Reading a nanobody interface with a YfiR family protein

The target, a YfiR family protein from Marinilabiliaceae: MLQKQLLIFLLGLVSFGTAAQEENYISLYLFNFTRYIEWPEERRSGNFVIEVLGHTSVYEKLKEITAGKKVGNQPIIVRNYMSASEVQSPHIMFVGHWQSRQMPEVLEKLEGKSVLLVTEKEGMIEQGAVINFVIRGGKISFEYSKANAEKRNLSVSARLEQMGTSK

The starting binder, a nanobody (VHH): QVQLVESGGGVVQPGRSLRLSCAASGFTLSSNDMGWYRQAPGKQRELVASIDKIFGFIYYADSVKGRFTISRDNSKNTMYLQMNSLKPEDTAVYYCAKIRFFGPFESVDVWGQGTQVTVSS

The predicted pose of the binder on its target:
Amino acid sequence: MLQKQLLIFLLGLVSFGTAAQEENYISLYLFNFTRYIEWPEERRSGNFVIEVLGHTSVYEKLKEITAGKKVGNQPIIVRNYMSASEVQSPHIMFVGHWQSRQMPEVLEKLEGKSVLLVTEKEGMIEQGAVINFVIRGGKISFEYSKANAEKRNLSVSARLEQMGTSK
Amino acid sequence: QVQLVESGGGVVQPGRSLRLSCAASGFTLSSNDMGWYRQAPGKQRELVASIDKIFGFIYYADSVKGRFTISRDNSKNTMYLQMNSLKPEDTAVYYCAKIRFFGPFESVDVWGQGTQVTVSS
């Protein structure tokens, strides 16, 4: 009896033992940005596509939390790859920290497209990211560029601006 | 079935305080995006304050920031708006809302019936 309960408890602790808190928050933010942003009308039919360059754990968590969910009437599709050569036309493009060197190719592929470009490395707002995650002392926040959002024809709520740090 | 009921409005002098309450039924308040809106005579409804269901992030309109405080009591399924340092321009009908979409063209699932706040000498 007691051994059986301890095994269940230990299996539960193993499930909590992954260092996934940052990935959980990044994934939650990525999905929930959709509640504060409007894409242009021509992007509001078909699937809502989130593409993740690198950072496989964020991809896996996004798949889990978006399963069976929609943005408006658009079913959510999440893709993951390790090379910017595979970038297509997402609604949200997340560039993982270790793939930041590929940012020039990402920018080229997304030129003129209405895409929420999200990064997680210092200096990426200046390179064209709309949102850049900042992690300090286990706390996650983000930088936001209104100018870069406007260049990509995204309409962003003042509520999201208050959630982040304007750049 | 789904209902929001506001209370706590009234007539007060400038500089005084009021606390509005919004009792929710038919859904769990803390599992939803919630907000307070107001509508002054001849004006459109405007968002005054909101609380996000995922992060608990609180937004305030510039006109009330520093004076108003949104909060909730999950055990009572009730949201509050503490309004301090009230001004005549705060005179409006105040509405509790269950928010569907926070975007630039925000939309509301459920409105309360409203409670009148009048700030005058």
């Amino acid at each position: 009896m007691l051994q059986k309960q301890l095994l269940i408890f230990l299996l539960g602790l193993v499930s909590f033992g992954t260092a996934a808190q940052e990935e959980n928050y990044i994934s939650l933010y990525l999905f929930n940005f959709t509640r504060y942003i409007e894409w242009p009308e021509e992007r509001r039919s078909g699937n809502f596509v989130i593409e993740v360059l690198g950072h496989t754990s964020v991809y896996e968590k996004l798949k889990e939390i978006t399963a069976g969910k929609k943005v408006g009437n658009q079913p959510i599709i999440v893709r993951n790859y390790m090379s910017a050569s595979e970038v297509q036309s997402p609604h949200i493009m997340f560039v993982g920290h270790w793939q930041s060197r590929q940012m020039p190719e990402v920018l080229e592929k997304l030129e003129g497209k209405s895409v929420l470009l999200v990064t997680e490395k210092e200096g990426m707002i200046e390179q064209g990211a709309v949102i850049n995650f900042v992690i300090r002392g286990g706390k996650i926040s983000f930088e936001y560029s209104k100018a870069n959002a406007e260049k990509r024809n995204l309409s962003v709520s003042a509520r999201l601006e208050q959630m982040g740090t304007s750049k | 079935q789904v209902q929001l009921v506001e209370s706590g409005g009234g007539v007060v002098q400038p500089g005084r305080s009021l606390r509005l309450s919004c009792a929710a039924s038919g859904f769990t308040l803390s599992s939803n995006d919630m907000g307070w809106y107001r509508q002054a005579p001849g004006k459109q409804r405007e968002l005054v304050a909101s609380i996000d269901k995922i992060f608990g992030f609180i937004y305030y309109a510039d006109s009330v920031k520093g004076r108003f405080t949104i909060s909730r009591d999950n055990s009572k399924n009730t949201m509050y708006l503490q309004m301090n340092s009230l001004k005549p321009e705060d005179t409006a009908v105040y509405y509790c809302a269950k928010i569907r979409f926070f975007g630039p063209f925000e939309s509301v699932d459920v409105w309360g019936q409203g409670t009148q706040v009048t700030v005058s000498s």

The site is mostly helical. One stretch of the target presents L28, Y29, N32, R35 and Y36, followed by a loop carrying E38, and another presents R159, Q162 and M163. The nanobody meets them mainly through its CDR2 and CDR3 loops. Numbering is sequential along each chain and follows no antibody scheme.

Each round tests one swap in the binder against the current lead, the best design so far. All structures and binding effects are computed, not measured, and may be mistaken.

1. What does I54S in CDR2 do? Prediction: Computed binding goes down. I54 rests against target N32, and with serine the complex has no reliable modelled arrangement. A small polar group probably cannot replace isoleucine's packing surface.

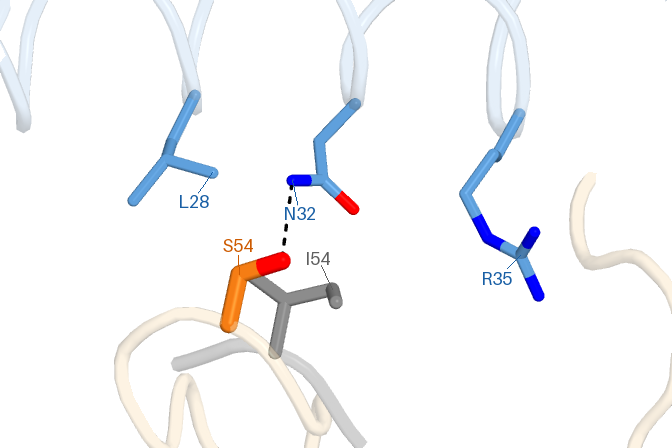
I54S near target L28, N32 and R35, with the old side chain gray, the new one orange and target residues blue. Dashes in these pictures mark polar contacts in a single prediction; the text goes by what most predictions agree on, which may be fewer bonds.

2. How does the larger side chain of I54H fare? Prediction: This variant is predicted to bind worse. It cannot be placed with confidence either, which suggests that bulk alone does not reproduce isoleucine's fit against target N32.

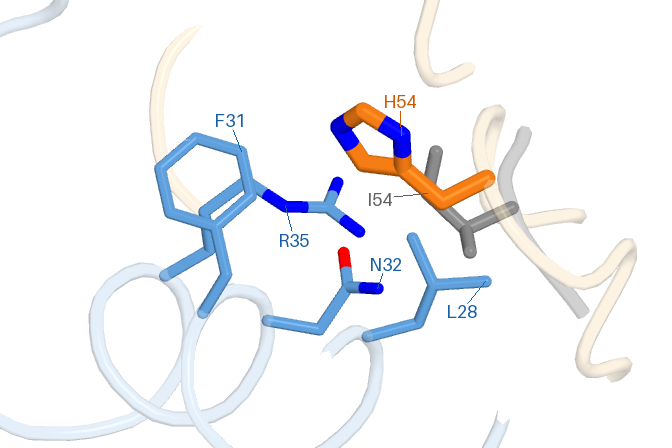
I54H beside target L28, F31, N32 and R35.

3. What happens with F57V in CDR2? Prediction: The swap is predicted to weaken binding. The ring lies against target Q162 and M163, and the shorter, branched valine may fail to reach them, though its placement is uncertain.

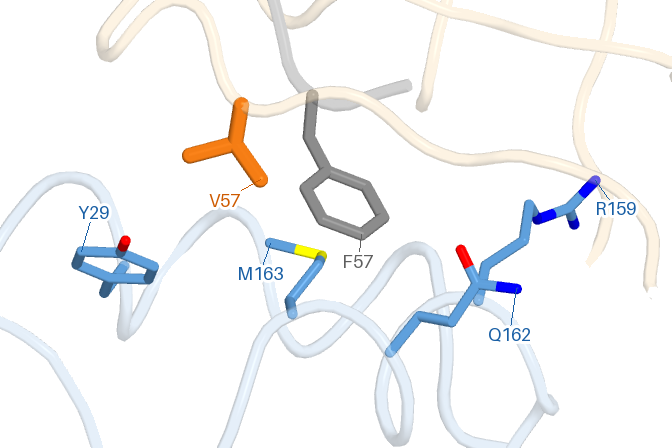
F57V with target Y29, R159, Q162 and M163.

4. What follows from D33T in CDR1? Prediction: The variant is inferior by the score. D33 forms a salt bridge with target R35, which neutral threonine cannot do. That is the likely cost, although no dependable pose emerges to confirm it.

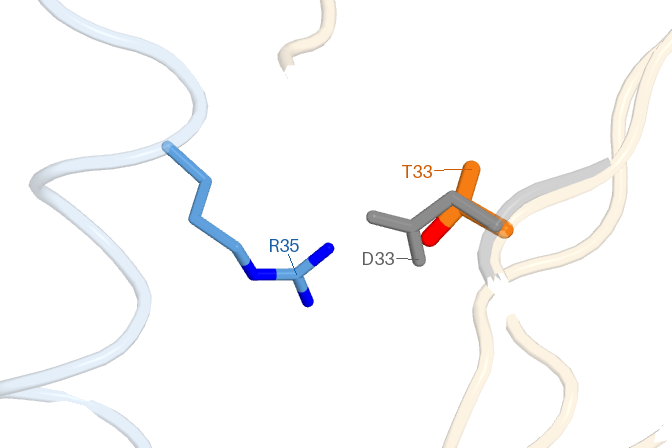
D33T near target R35, with the variant overlaid on the earlier design's pose.

5. How does S50R in CDR2 affect binding? Prediction: Computed binding goes down sharply. S50 only grazes target R159, and the variant finds no convincing pose. A long, positive side chain here plausibly brings both crowding and charge repulsion.

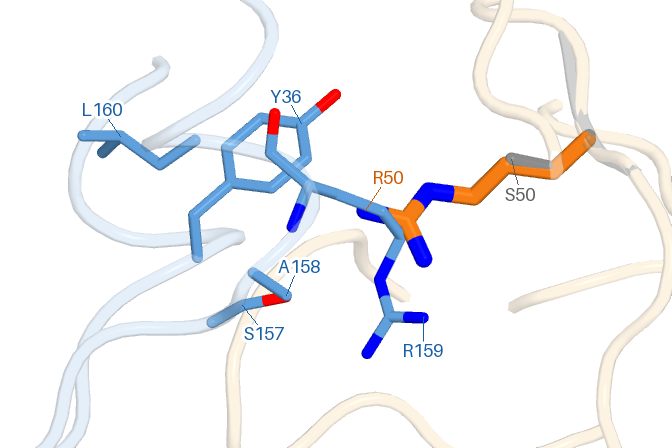
S50R overlaid on the earlier design's pose, near target Y36, S157 and R159.

6. What about F55L, also in CDR2? Prediction: The swap is predicted to improve binding greatly. Leucine keeps the ring's contacts with target L28, Y29 and N32, and trades M163 for Y25. Binder I54 now reaches target F31, while binder D52 exchanges its salt bridge to R35 for a hydrogen bond to N32. The smaller hydrophobic side chain may let the loop settle better against the helix. F55L is carried forward in the current lead.

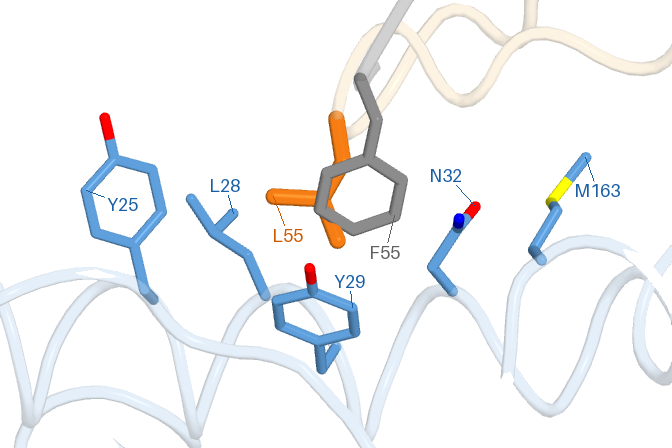
F55L among target Y25, L28, Y29, N32 and M163.

7. What does P104Y do in CDR3? Prediction: It is predicted to impair binding. Tyrosine touches target E38 and S155 just as proline does, and binder G103 gains a backbone hydrogen bond with target R35. These contacts do not explain the decline.

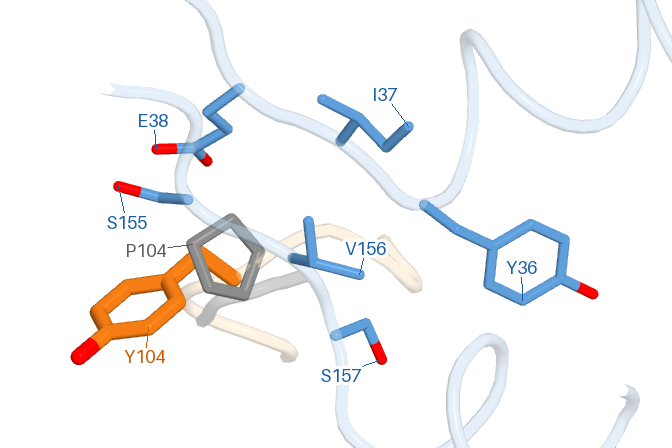
P104Y near target Y36, I37, E38 and S155.

8. How does I54T compare with the current lead? Prediction: Computed binding goes down. I54 now lies against target L28, F31 and N32. Threonine adds a hydrogen bond to target R35 but loses F31, so nonpolar packing seems to matter more here, consistent with the serine and histidine results.

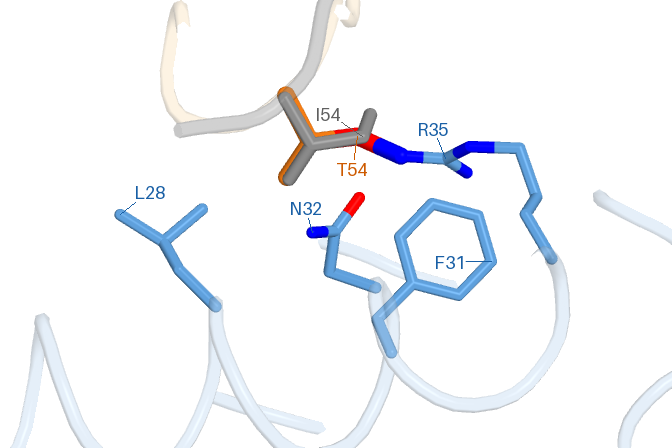
I54T with target L28, F31, N32 and R35.

9. What comes of I58Y in CDR2? Prediction: The variant is predicted to bind far worse. I58 has no consistent target contact, and tyrosine merely brushes target Q162, leaving the large loss unexplained. An effect on the nanobody's own loop shape is possible.

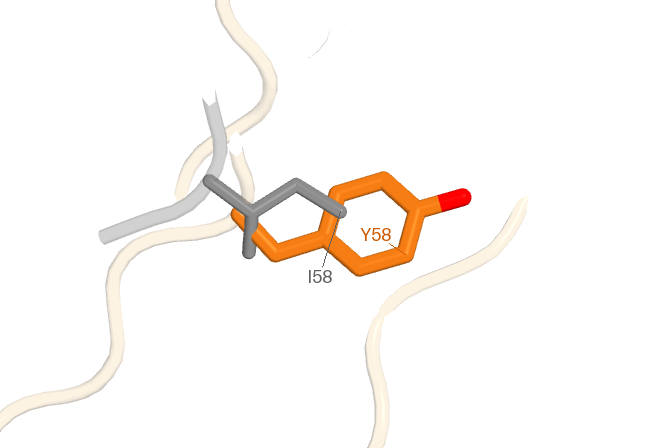
I58Y, with no target residue close enough to be drawn.

10. What is the effect of D33W? Prediction: It is predicted to weaken binding severely. As with threonine, the charge that pairs with target R35 is gone and the pose is uncertain. Tryptophan's bulk may account for the heavier penalty.

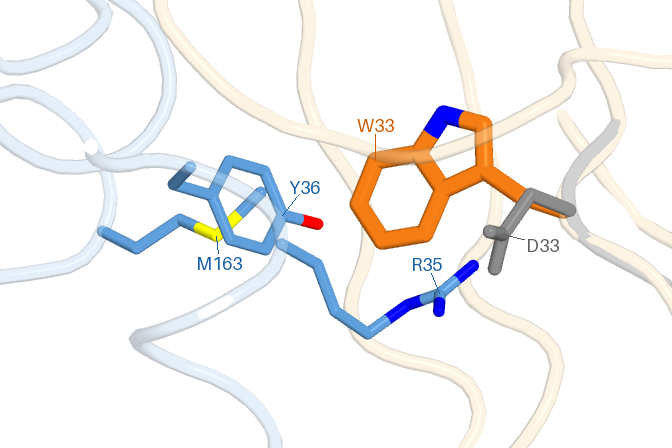
D33W overlaid on the earlier design's pose, beside target R35, Y36 and M163.

11. How does E106F in CDR3 turn out? Prediction: This design is inferior by the score. Phenylalanine still touches target R159 but cannot keep glutamate's salt bridge to it. Binder F101 gains contacts with target Y36 and R159, apparently too little to replace the charge pairing.

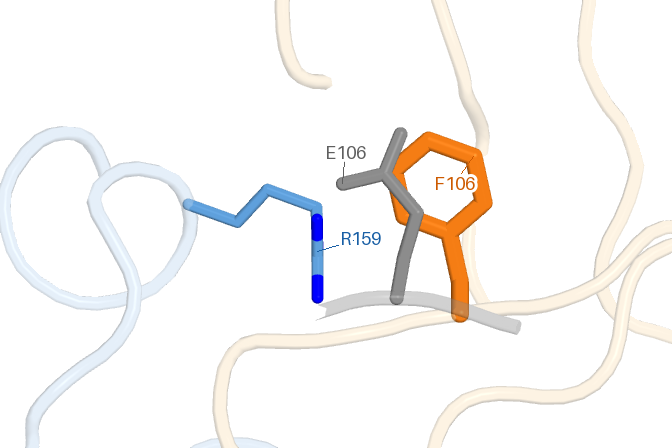
E106F beside target R159.

12. Does F105Y in CDR3 change anything? Prediction: Computed binding stays about level. F105 has no stable partner in the current lead, whereas tyrosine leans on target E38. The contact seems to add little, and the swap is not kept.

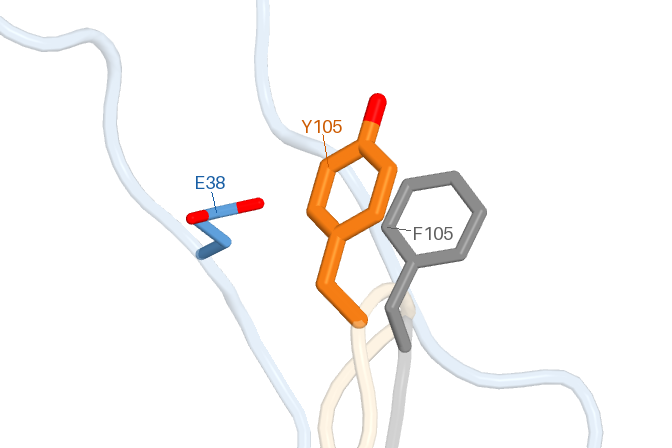
F105Y beside target E38.

13. What happens when Y59F removes a hydroxyl from CDR2? Prediction: The variant is predicted to bind about equally well. Either ring lies against target R159 and Q162, suggesting that the ring matters more than the hydroxyl. Y59 stays.

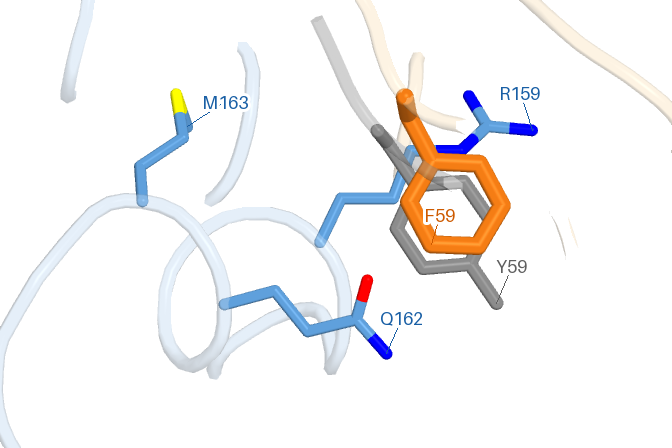
Y59F with target R159, Q162 and M163.

14. Where does F102V in CDR3 take the design? Prediction: Computed binding goes up. Valine retains contact with target Y36 and R159, rests against R35 and adds a backbone hydrogen bond to S157. The backbone bond with target R35 passes to binder G103. Binder S50 gains a hydrogen bond to R159, and binder D52 regains its salt bridge to R35. A smaller side chain may give both target arginines room to engage. F102V joins F55L in the current lead.

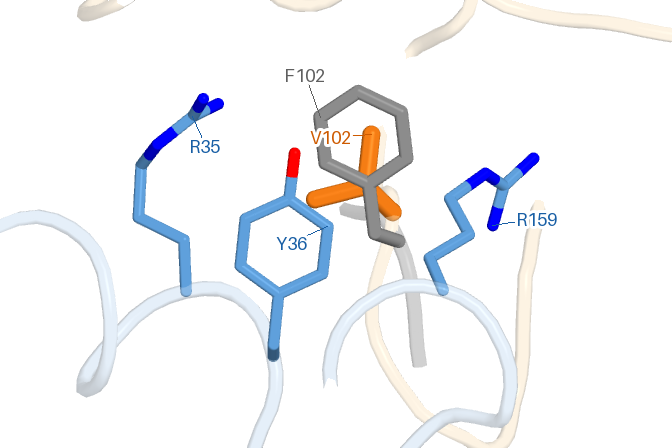
F102V among target R35, Y36 and R159.

15. What does S50D do? Prediction: The swap is predicted to impair binding. Aspartate replaces serine's hydrogen bond to target R159 with a salt bridge. However, binder D52 loses its bridge to target R35, and binder V102 loses its packing against R35 and Y36. Together with S50R, this suggests that the position suits a small, neutral residue.

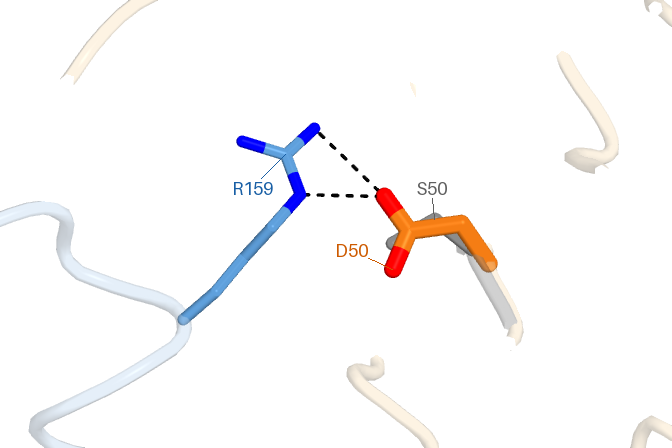
S50D beside target R159.

16. How does P104Y fare in the current lead? Prediction: This time it is predicted to strengthen binding. Tyrosine keeps proline's contacts with target I37, E38 and S157 and trades S155 for Y36. Binder F101 gains contact with target R35 and Y36, although binder D52 loses its salt bridge. Only F102V separates this background from that of round 7, so valine may let the loop accommodate the new ring. P104Y is kept.

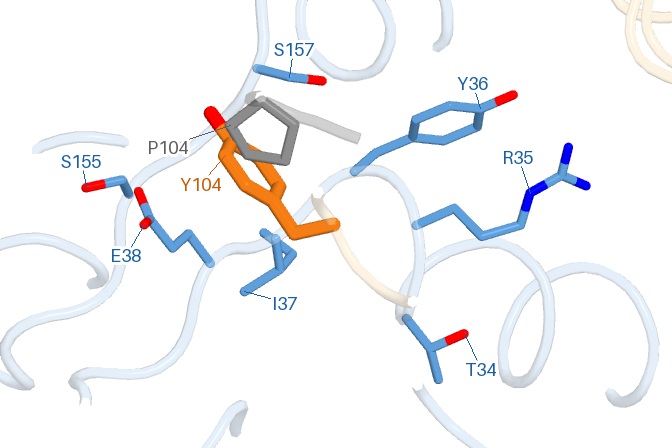
P104Y near target Y36, I37, E38 and S157, with the earlier binder overlaid on the variant's pose.

17. What results from F57N? Prediction: Computed binding is essentially unchanged. Asparagine keeps contact with target M163, gives up Q162 and forms a hydrogen bond to N32, which binder L55 no longer touches. That bond, unavailable to valine's side chain, may offset the lost packing. F57 stays.

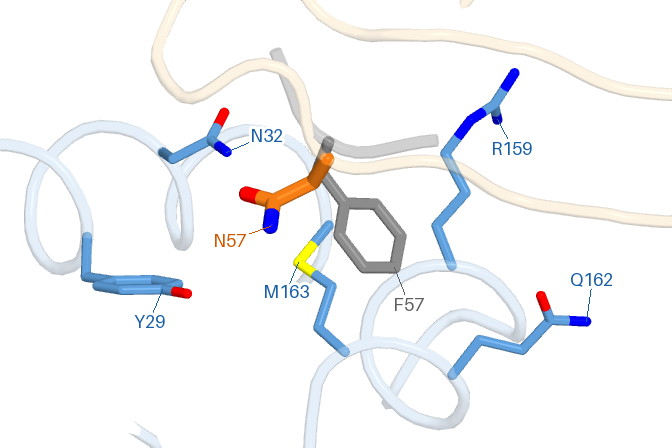
F57N with target Y29, N32, Q162 and M163.

The best design overall comes from round 16 and carries F55L, F102V and P104Y. It is predicted to bind far better than the start, and its interface is modelled with confidence.

Its sequence: QVQLVESGGGVVQPGRSLRLSCAASGFTLSSNDMGWYRQAPGKQRELVASIDKILGFIYYADSVKGRFTISRDNSKNTMYLQMNSLKPEDTAVYYCAKIRFVGYFESVDVWGQGTQVTVSS

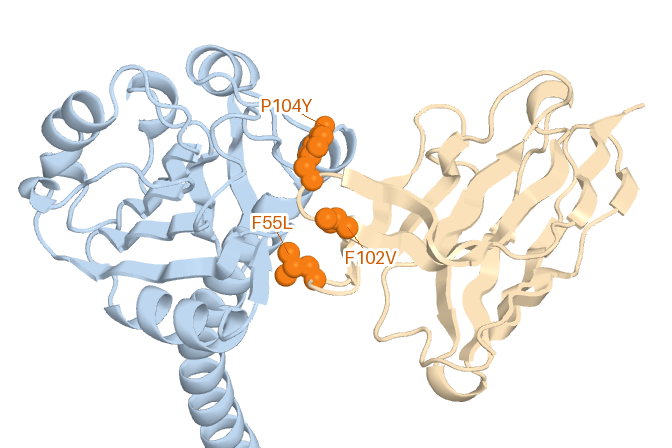
The whole final complex, with the target pale blue, the binder pale orange and side chains that differ from the start as orange spheres.

What does this target want from a binder? The predictions favor acidic partners for the two arginines at the heart of the site: binder D33 for target R35, and binder E106 for target R159. Hydrogen bonds support them, from a small, neutral S50 to target R159 and from binder D52 to target N32 and Y36.

Against the helical surface from target Y25 to N32, they favor aliphatic side chains, with isoleucine at binder position 54 and leucine at 55. Binder F57 and Y59 cover the region around target Q162, although asparagine at 57 or phenylalanine at 59 scores about as well. In CDR3, F101 lies against target R35 and Y36, valine is preferred to phenylalanine at 102, and tyrosine at 104 helps only with that valine present.

The predictions argue against polar residues at binder position 54, valine at 57, tyrosine at 58, either charge at 50, and removing the acids at 33 or 106. They also favor judging a new contact by what happens around it, since an added salt bridge or hydrogen bond can accompany weaker computed binding.